# Reading a Helical Binder Against a Thioredoxin-Fold Protein

The most distinctive residue of this site is a tryptophan, a broad aromatic surface just before the target's Cys-Pro-Arg-Cys stretch. The target is a thioredoxin family protein from Eubacteriales; proteins of this family typically carry a pair of cysteines spaced this way. The binder is a 63-residue helical miniprotein. Every structure and outcome below is computed, not measured, and real binding may differ.

Target sequence: MAVKQIDPKSFEAEVSRSELPVLLEFYASWCPRCAMMEDVLEQFTAEQSGRIKVYSMEEEQAAQLMEYYGVDRVPAFLAFYNGKVTGVIVGGTSKEALESMFRRK

Starting binder sequence: NYELFEKMPEKARRYFLRAVEEVAESGDEELLEFAIRLFRENGVKMSKKEFKELMKEIYKRLQ

In silico complex, binder last:
């Protein structure tokens, strides 16, 4: 399942005010590690359909958000719940690590 | 060949350097293959041999 790209103007409505948990990826087109993560993120998206919203945002568009959240390189993965960051992974990762950011209890 | 590196677009050079550093630290051959393919697909004409030679040159400078 292809991951939807959002721009920073959509961040408040789609991420901060989301009723579902959100995974937001920051990426860059020239980034080899980001390219490797495409399949991982697509699989995660398909498996979590209806339970977790998954978005990506290109680093040039995400510059202010990345600064705000203290993220200085891509790929980066932020987990959001009720408008708050509940998990951050910077660098290449696994589907299992992404899943664990949304595990409760 | 360092000249090929200096002729890359500036953004591509930054990501190439980061990939070189990451491969050097991790030994991740899969990342190396993705980097070569990505740069070729974006018009950076470089052979695998040239890519590896350039990586070694840059790696030496990072020490």
């Amino acid at each position: 399942m292809a991951v939807k790209q959002i721009d920073p103007k959509s961040f408040e409505a789609e991420v901060s005010r989301s009723e579902l948990p959100v995974l937001l990826e920051f990426y860059a087109s020239w980034c080899p590690r980001c390219a490797m993560m495409e399949d991982v993120l697509e699989q995660f998206t398909a498996e979590q359909s209806g339970r977790i919203k998954v978005y990506s945002m290109e680093e040039e568009q995400a510059a202010q958000l990345m600064e705000y959240y203290g993220v200085d390189r891509v790929p980066a993965f932020l987990a959001f719940y009720n408008g708050k960051v509940t998990g951050v992974i910077v660098g290449g990762t696994s589907k299992e690590a992404l899943e664990s950011m949304f595990r409760r209890k | 060949n360092y000249e090929l590196f200096e002729k890359m677009p500036e953004k591509a050079r930054r990501y190439f350097l980061r990939a070189v550093e990451e491969v050097a630290e991790s030994g991740d051959e899969e990342l190396l293959e993705f980097a070569i393919r990505l740069f070729r697909e974006n018009g950076v004409k470089m052979s695998k041999k040239e890519f590896k030679e350039l990586m070694k040159e840059i790696y030496k400078r990072l020490q």

The tryptophan is W30 of the target. Around it lie A28, S29, C31, P32, R33, A35 and M36, with the acidic residues E59 and E60 and the greasy V74 nearby. The site is thus a mostly nonpolar patch with a basic residue, R33, on one side and acids on another.

The starting binder meets it with two helices. On helix 2, K11 and A12 touch W30, and K11 also forms a salt bridge with E60. Y15 lies against A28, W30, C31, E59 and V74 and hydrogen-bonds to E59. A19 meets P32, and E22 pairs with R33, as does D28 in the loop that follows. On helix 3, E30 touches M36; L31 covers P32, R33 and M36; F34 meets A35 and M36; A35 meets P32; L38 covers W30, C31 and P32; and F39 and N42 both rest on W30.

Each trial below changes the best design so far. Before reading on, try to guess the outcome from the replacements in its heading.

## 1. Trial 1: K11E/F34L/L38I/F39L

The K11E/F34L/L38I/F39L form of the binder is predicted to grip the target far less tightly, so the starting design remains the best so far. The model no longer settles on a dependable docked arrangement, which leaves the new contacts unreadable. What is at stake is K11's salt bridge with E60 and the nonpolar cover from F34, L38 and F39. One likely contributor is K11E, which sets an acid near the target's own acid, but the four replacements cannot be separated.

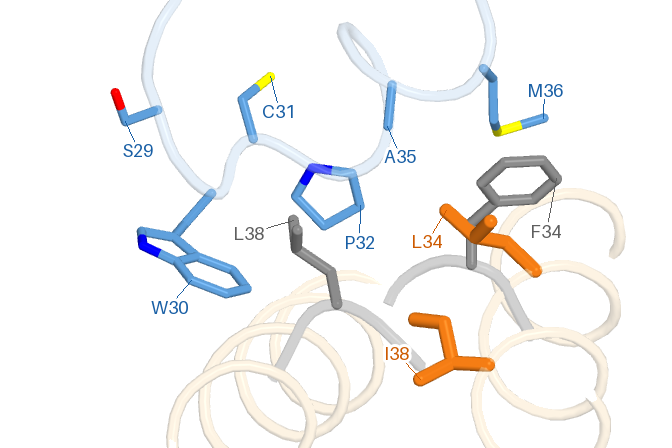
F34L and L38I near target residues S29, W30, C31, P32, A35 and M36, with the old side chains in gray, the new ones in orange and the target's residues in blue. Each close-up shows one of several predicted models, with close polar atoms joined by dashes; a bond that most other predictions lack is treated as absent in the text.

## 2. Trial 2: L31A

Here's the takeaway for L31A: binding is predicted to deteriorate sharply, and the best design so far is kept. In helix 3, L31 spreads over the target's P32, R33 and M36. With alanine there, the model finds no docking it can trust. This is a single replacement, so the loss belongs to it. Probably alanine is too small to replace the nonpolar surface that leucine supplies.

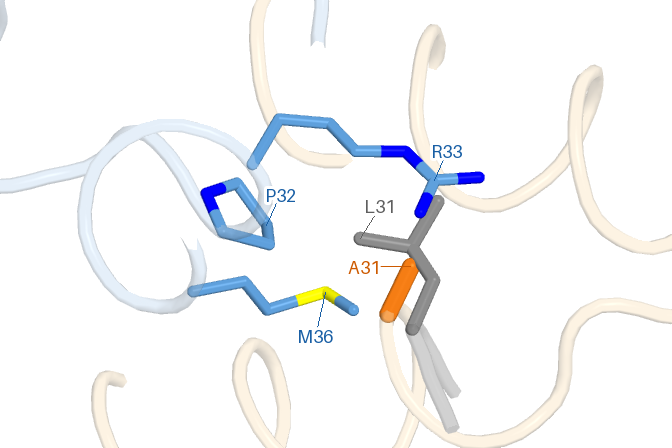
L31A beside target residues P32, R33 and M36.

## 3. Trial 3: L38E

What is modeled in this case is L38E, and it appears to impair binding to the target severely; the best design so far stands. L38 sits further along helix 3, against W30, C31 and P32 of the target. Again the predicted pose is too uncertain to read. The replacement is alone, and the likely reason is that glutamate brings a negative charge to a spot where a greasy side chain had met mostly nonpolar neighbors.

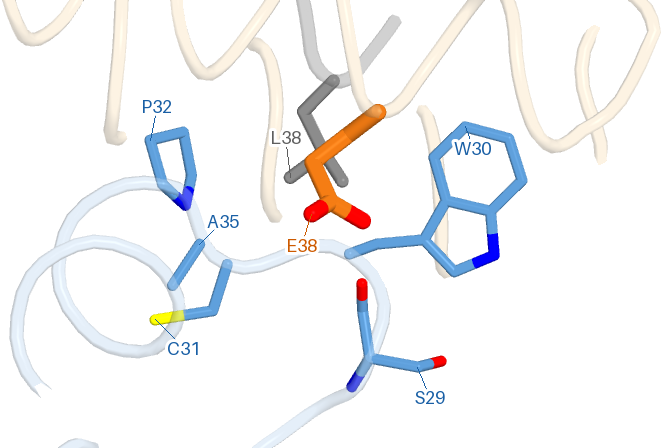
L38E beside target residues S29, W30, C31, P32 and A35.

## 4. Trial 4: R18V/F39N

Against the best design so far, the R18V/F39N variant is predicted to lose on affinity, plainly though not drastically, and it is set aside. R18, on helix 2, had no steady contact with the target, while F39 rested on W30. The variant's own placement is unreliable. F39N may matter more, since it trades an aromatic ring for a small polar group beside a tryptophan, but the pair was not split.

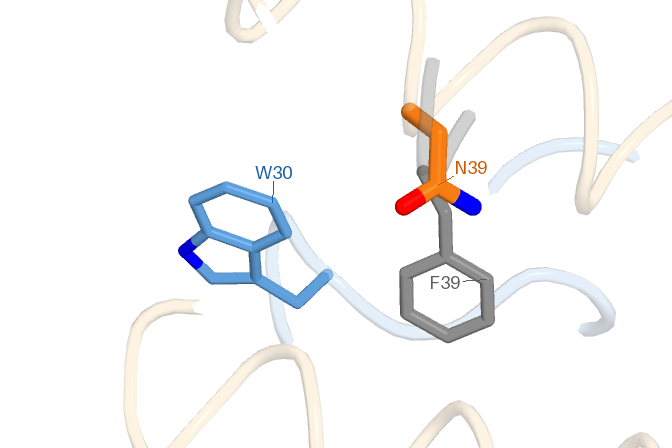
F39N beside target residue W30.

## 5. Trial 5: K11N/E22Q/F34L/L38D

The K11N/E22Q/F34L/L38D form of the binder is predicted to grip the target less tightly, and the best design so far does not change. K11N and E22Q remove the charges that had paired with E60 and R33. F34L and L38D alter the nonpolar face of helix 3. No trustworthy pose shows what replaces those contacts. L38D plausibly hurts by placing a charge against W30 and P32, though the shares of the other three are unknown.

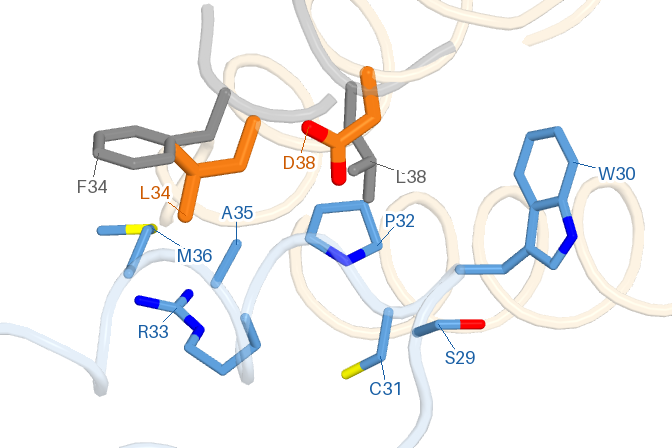
L38D and F34L, laid onto the earlier design's pose, near target residues S29, W30, C31, P32, R33, A35 and M36.

## 6. Trial 6: Y15V

Here's the takeaway for Y15V: binding is predicted to deteriorate sharply, and the best design so far holds its place. Y15, in the middle of helix 2, touches five target residues, A28, W30, C31, E59 and V74, and hydrogen-bonds to E59. The model cannot place the valine variant with any certainty. As the only replacement, it carries the whole loss. Valine has neither the aromatic ring nor the hydroxyl, which probably explains the result.

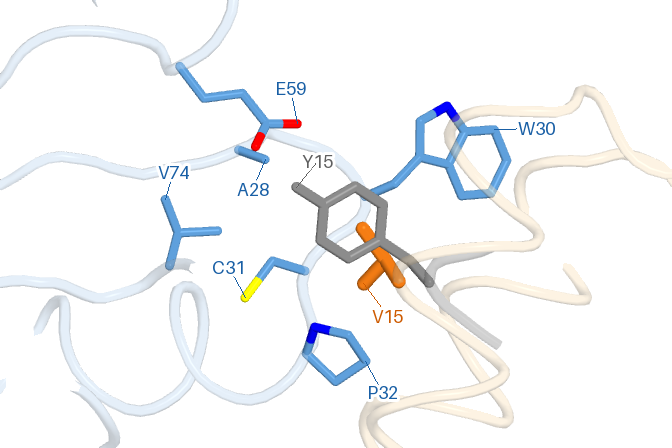
Y15V, laid onto the earlier design's pose, near target residues A28, W30, C31, P32, E59 and V74.

## 7. Trial 7: Y15H/E22K/E30I/A35V

What is modeled in this case is Y15H/E22K/E30I/A35V, and it appears to impair binding to the target severely, so none of it is carried forward. The set alters Y15's broad contact, E22's salt bridge with R33, E30's touch on M36 and A35's on P32. The resulting interface cannot be read. E22K is one plausible culprit, because it faces the target's arginine with another positive charge. Nothing here isolates it.

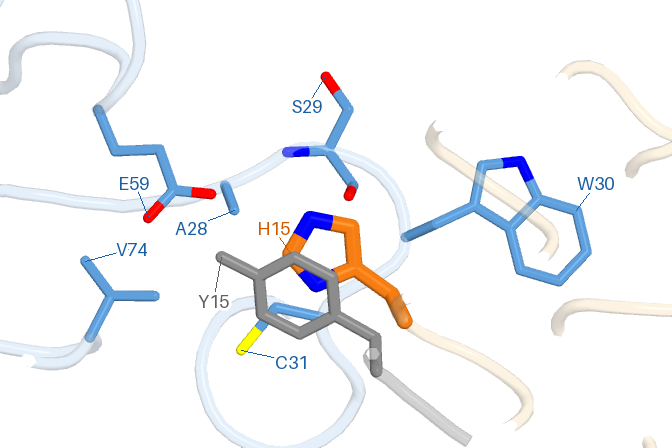
Y15H beside target residues A28, S29, W30, C31, E59 and V74.

## 8. Trial 8: K11F/E22D

Against the best design so far, the K11F/E22D variant is predicted to lose heavily on affinity, and the earlier design stays. K11 had combined contact with W30 and a salt bridge to E60; E22 had paired with R33. Phenylalanine could still suit a tryptophan, but it cannot pair with an acid, and that may be the cost. E22D keeps its charge on a shorter side chain. With no firm pose, the two effects remain tangled.

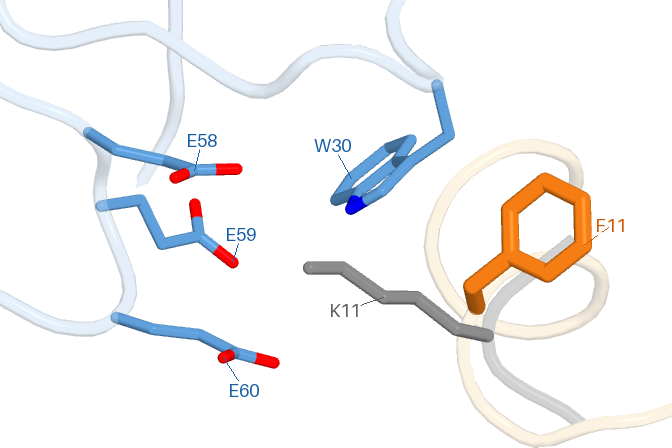
K11F beside target residues W30, E58, E59 and E60.

## 9. Trial 9: A19K/E22Q

The A19K/E22Q form of the binder is predicted to grip the target far less tightly, and the best design so far is unchanged. A19 is a small helix 2 residue against P32, and E22 pairs with R33 one turn along. The model offers no docking worth interpreting. A19K may be poorly suited because it puts a long, charged side chain where a small nonpolar one met proline. E22Q also gives up a charge, so blame stays shared.

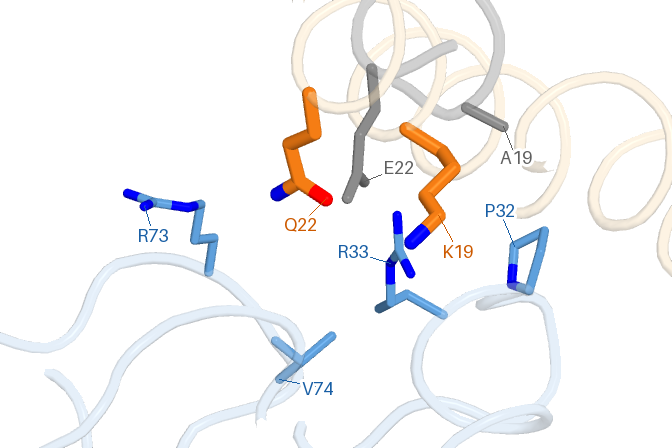
E22Q and A19K, laid onto the earlier design's pose, near target residues P32, R33, R73 and V74.

## 10. Trial 10: R14H

Here's the takeaway for R14H: binding is predicted to hold steady, and with no gain the best design so far is retained. R14, on helix 2, had only grazed E59, and H14 makes no steady contact. The binder does shift, however. Y15 leaves A28, E59 and V74 and meets P32, while K48 hydrogen-bonds to S29 and touches W30. These gains may roughly offset the losses.

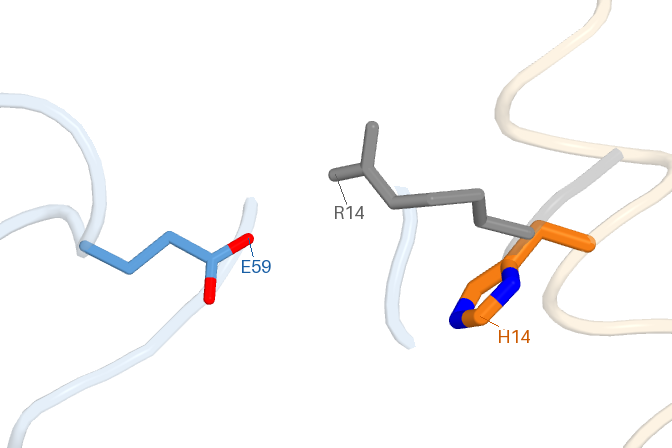
R14H beside target residue E59.

## 11. Trial 11: A19I

What is modeled in this case is A19I, and it appears to enhance binding to the target, by a plain margin. This variant becomes the best design so far, and I19 is carried forward. The residue meets P32 both before and after. The gain belongs to this single replacement, but the contacts do not explain it.

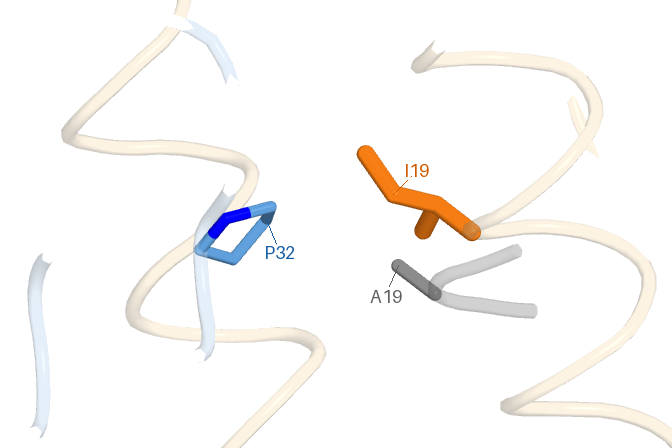
A19I beside target residue P32.

## 12. Trial 12: F34R/F39T

Against the best design so far, the F34R/F39T variant is predicted to lose heavily on affinity, so the A19I design stays. F34 had met A35 and M36, and F39 had met W30, both from helix 3. The variant has no dependable pose. Together the replacements swap two aromatic side chains for a charged one and a small polar one, a likely mismatch with these neighbors. Their separate shares are unknown.

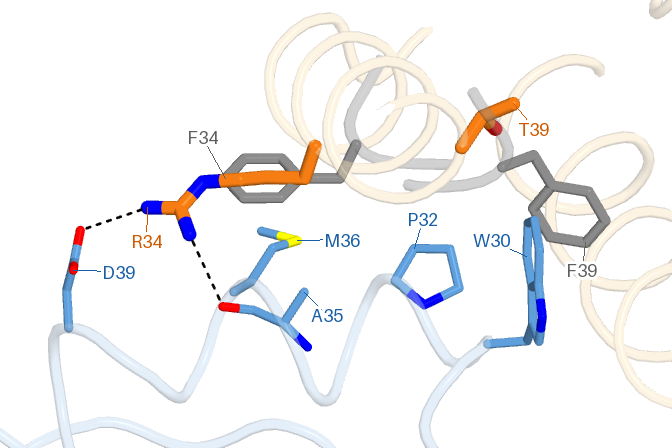
F34R and F39T near target residues W30, P32, A35, M36 and D39.

## 13. Trial 13: Y15D/E22Q

The Y15D/E22Q form of the binder is predicted to grip the target far less tightly, and the best design so far remains in place. Y15 had supplied wide contact and a hydrogen bond to E59; E22 had supplied the salt bridge to R33. The docked position is again unclear. Y15D probably does harm by bringing a negative charge toward E59, although E22Q changes at the same time.

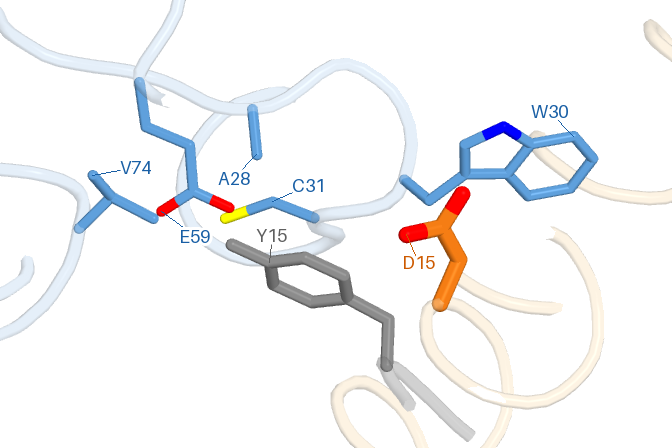
Y15D beside target residues A28, W30, C31, E59 and V74.

## 14. Trial 14: F34L/L38A/F39M/N42Q

Here's the takeaway for F34L/L38A/F39M/N42Q: binding is predicted to deteriorate sharply, and the best design so far survives. All four positions lie on helix 3. In the A19I design, L38 covers W30, C31, P32 and A35, F34 meets A35 and M36, and F39 and N42 touch W30. No replacement contacts can be read with confidence. L38A may contribute by removing nonpolar bulk, but the set does not show how much.

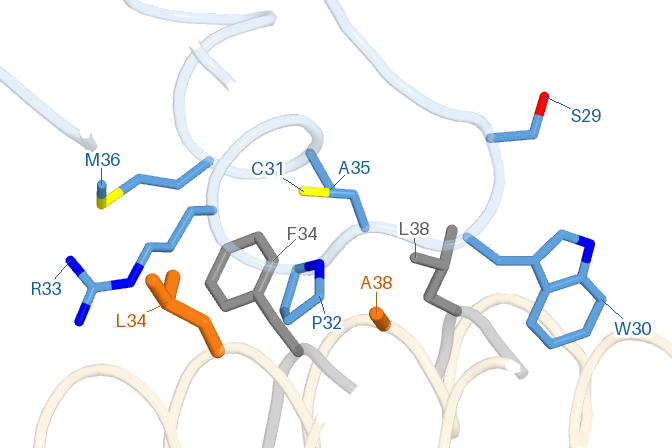
L38A and F34L near target residues S29, W30, C31, P32, R33, A35 and M36.

## 15. Trial 15: E22Q/F34I/L38I/N42K

What is modeled in this case is E22Q/F34I/L38I/N42K, and it appears to enhance binding to the target plainly. All four replacements join I19 in the new best design so far. Q22 only grazes R33, and D28 loses its salt bridge there. I34 meets P32 and M36; I38 keeps W30 and P32 but leaves C31 and A35. K42 touches S29 and W30 and hydrogen-bonds to S29. Elsewhere, R18 gains a salt bridge with E59, K11 loses one with E58, and Y15 leaves C31. K42's added polar contact may help, but credit belongs to the set.

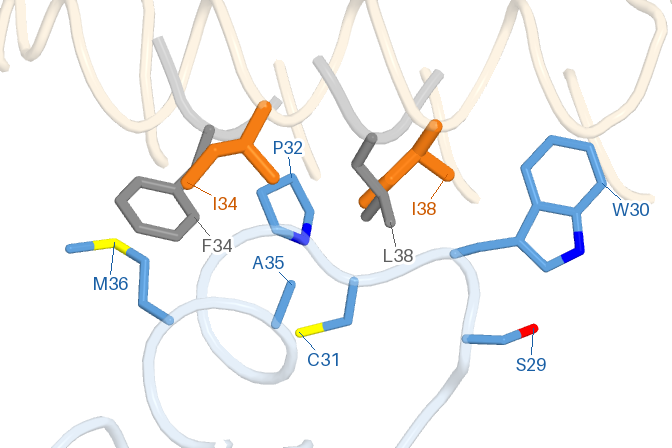
L38I and F34I near target residues S29, W30, C31, P32, A35 and M36.

## 16. Trial 16: E30K/L31P

Against the best design so far, the E30K/L31P variant is predicted to lose heavily on affinity, and neither replacement is kept. E30 had touched M36, and L31 had covered P32 and R33. The model cannot fix the variant's position. Proline tends to disrupt a helix, and L31 lies within helix 3, so L31P is a reasonable suspect. E30K is not tested separately here.

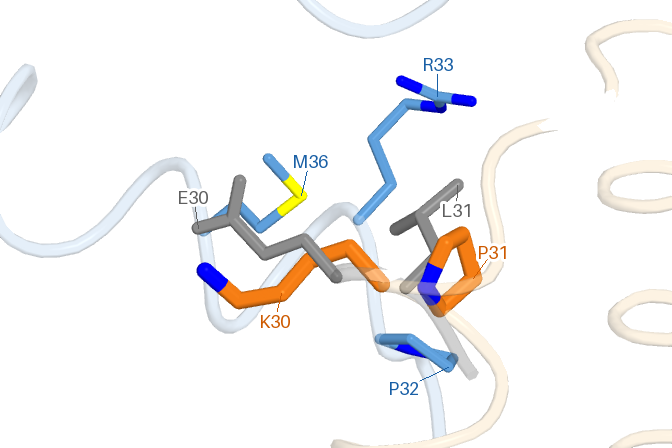
L31P and E30K, laid onto the earlier design's pose, near target residues P32, R33 and M36.

## 17. Trial 17: I19A/E30K

The I19A/E30K form of the binder is predicted to grip the target more tightly, by a plain margin, and becomes the best design so far. I19A restores the original alanine, which still meets P32, and K30 still meets M36. The visible change is at Q22: its backbone hydrogen-bonds to R33, its side chain hydrogen-bonds to R33's backbone, and it now rests on that arginine. R14 loses a salt bridge with E60. Q22's fuller contact may account for the gain, but the two replacements are not separated.

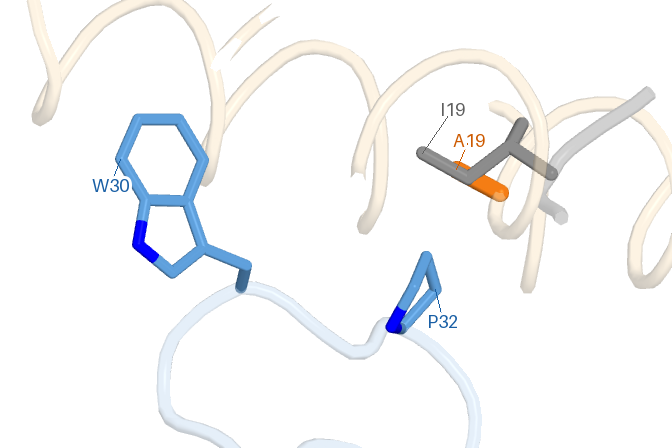
I19A beside target residues W30 and P32.

## 18. Trial 18: Y15D/I34V/R40D/K52E

Here's the takeaway for Y15D/I34V/R40D/K52E: binding is predicted to deteriorate sharply, and the best design so far is not replaced. This time the pose can be read. D15 still touches W30 but sits near E59 with the same charge, a probable source of repulsion. V34 keeps I34's contacts with P32 and M36, and positions 40 and 52 have no steady contact before or after. K11 and A12 both leave W30, and K42 loses its hydrogen bond to S29.

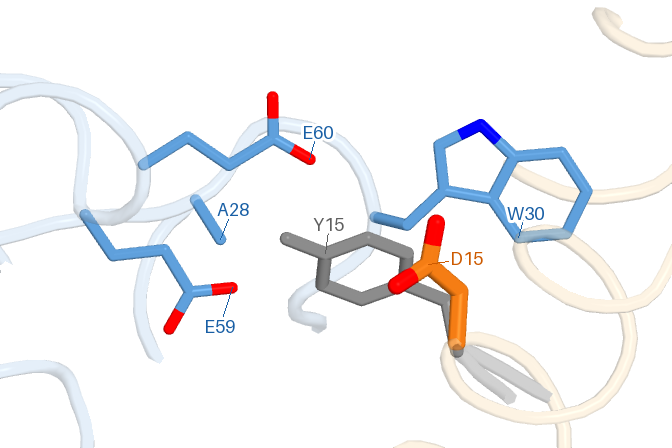
Y15D beside target residues A28, W30, E59 and E60.

## The best design overall

The best design is the one from Trial 17. It differs from the start by E22Q/E30K/F34I/L38I/N42K, and its predicted binding is far better than the starting design's.

Final binder sequence: NYELFEKMPEKARRYFLRAVEQVAESGDEKLLEIAIRIFREKGVKMSKKEFKELMKEIYKRLQ

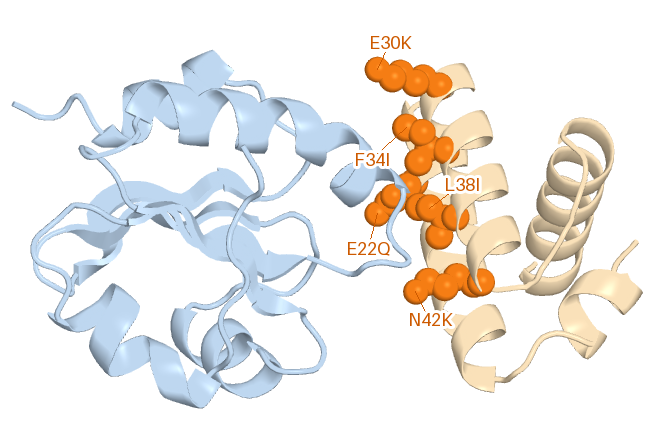
The whole final complex, with the target in pale blue, the binder in pale orange and the side chains that differ from the start as orange spheres.

## What this target wants from a binder

The predictions favor a nonpolar face centered on W30, P32 and M36, with charges placed to suit the rim. Y15 is the anchor of helix 2: valine alone fails there, and histidine and aspartate appear only in losing sets. On helix 3, L31 needs its bulk, since alanine alone costs dearly. Position 38 wants a sizable greasy side chain. Glutamate alone fails, while isoleucine serves in the best design despite also appearing in a losing set.

Other lessons carry more doubt. Isoleucine works at 34 within a winning set, whereas leucine and arginine occur only in losing ones; valine keeps the contacts but was never judged alone. F39 is best left as it is, because every set that changes it loses. At 19, alanine and isoleucine both serve, and lysine looks unpromising.

For charge, the predictions favor keeping K11 near E60 and using lysine at 42, by S29 and W30. Lysine at 30 and glutamine at 22 also belong to the best design, so a salt bridge from position 22 to R33 is not essential. What to avoid is an acid facing E59 or E60, a charge pressed into the nonpolar patch, and proline within helix 3.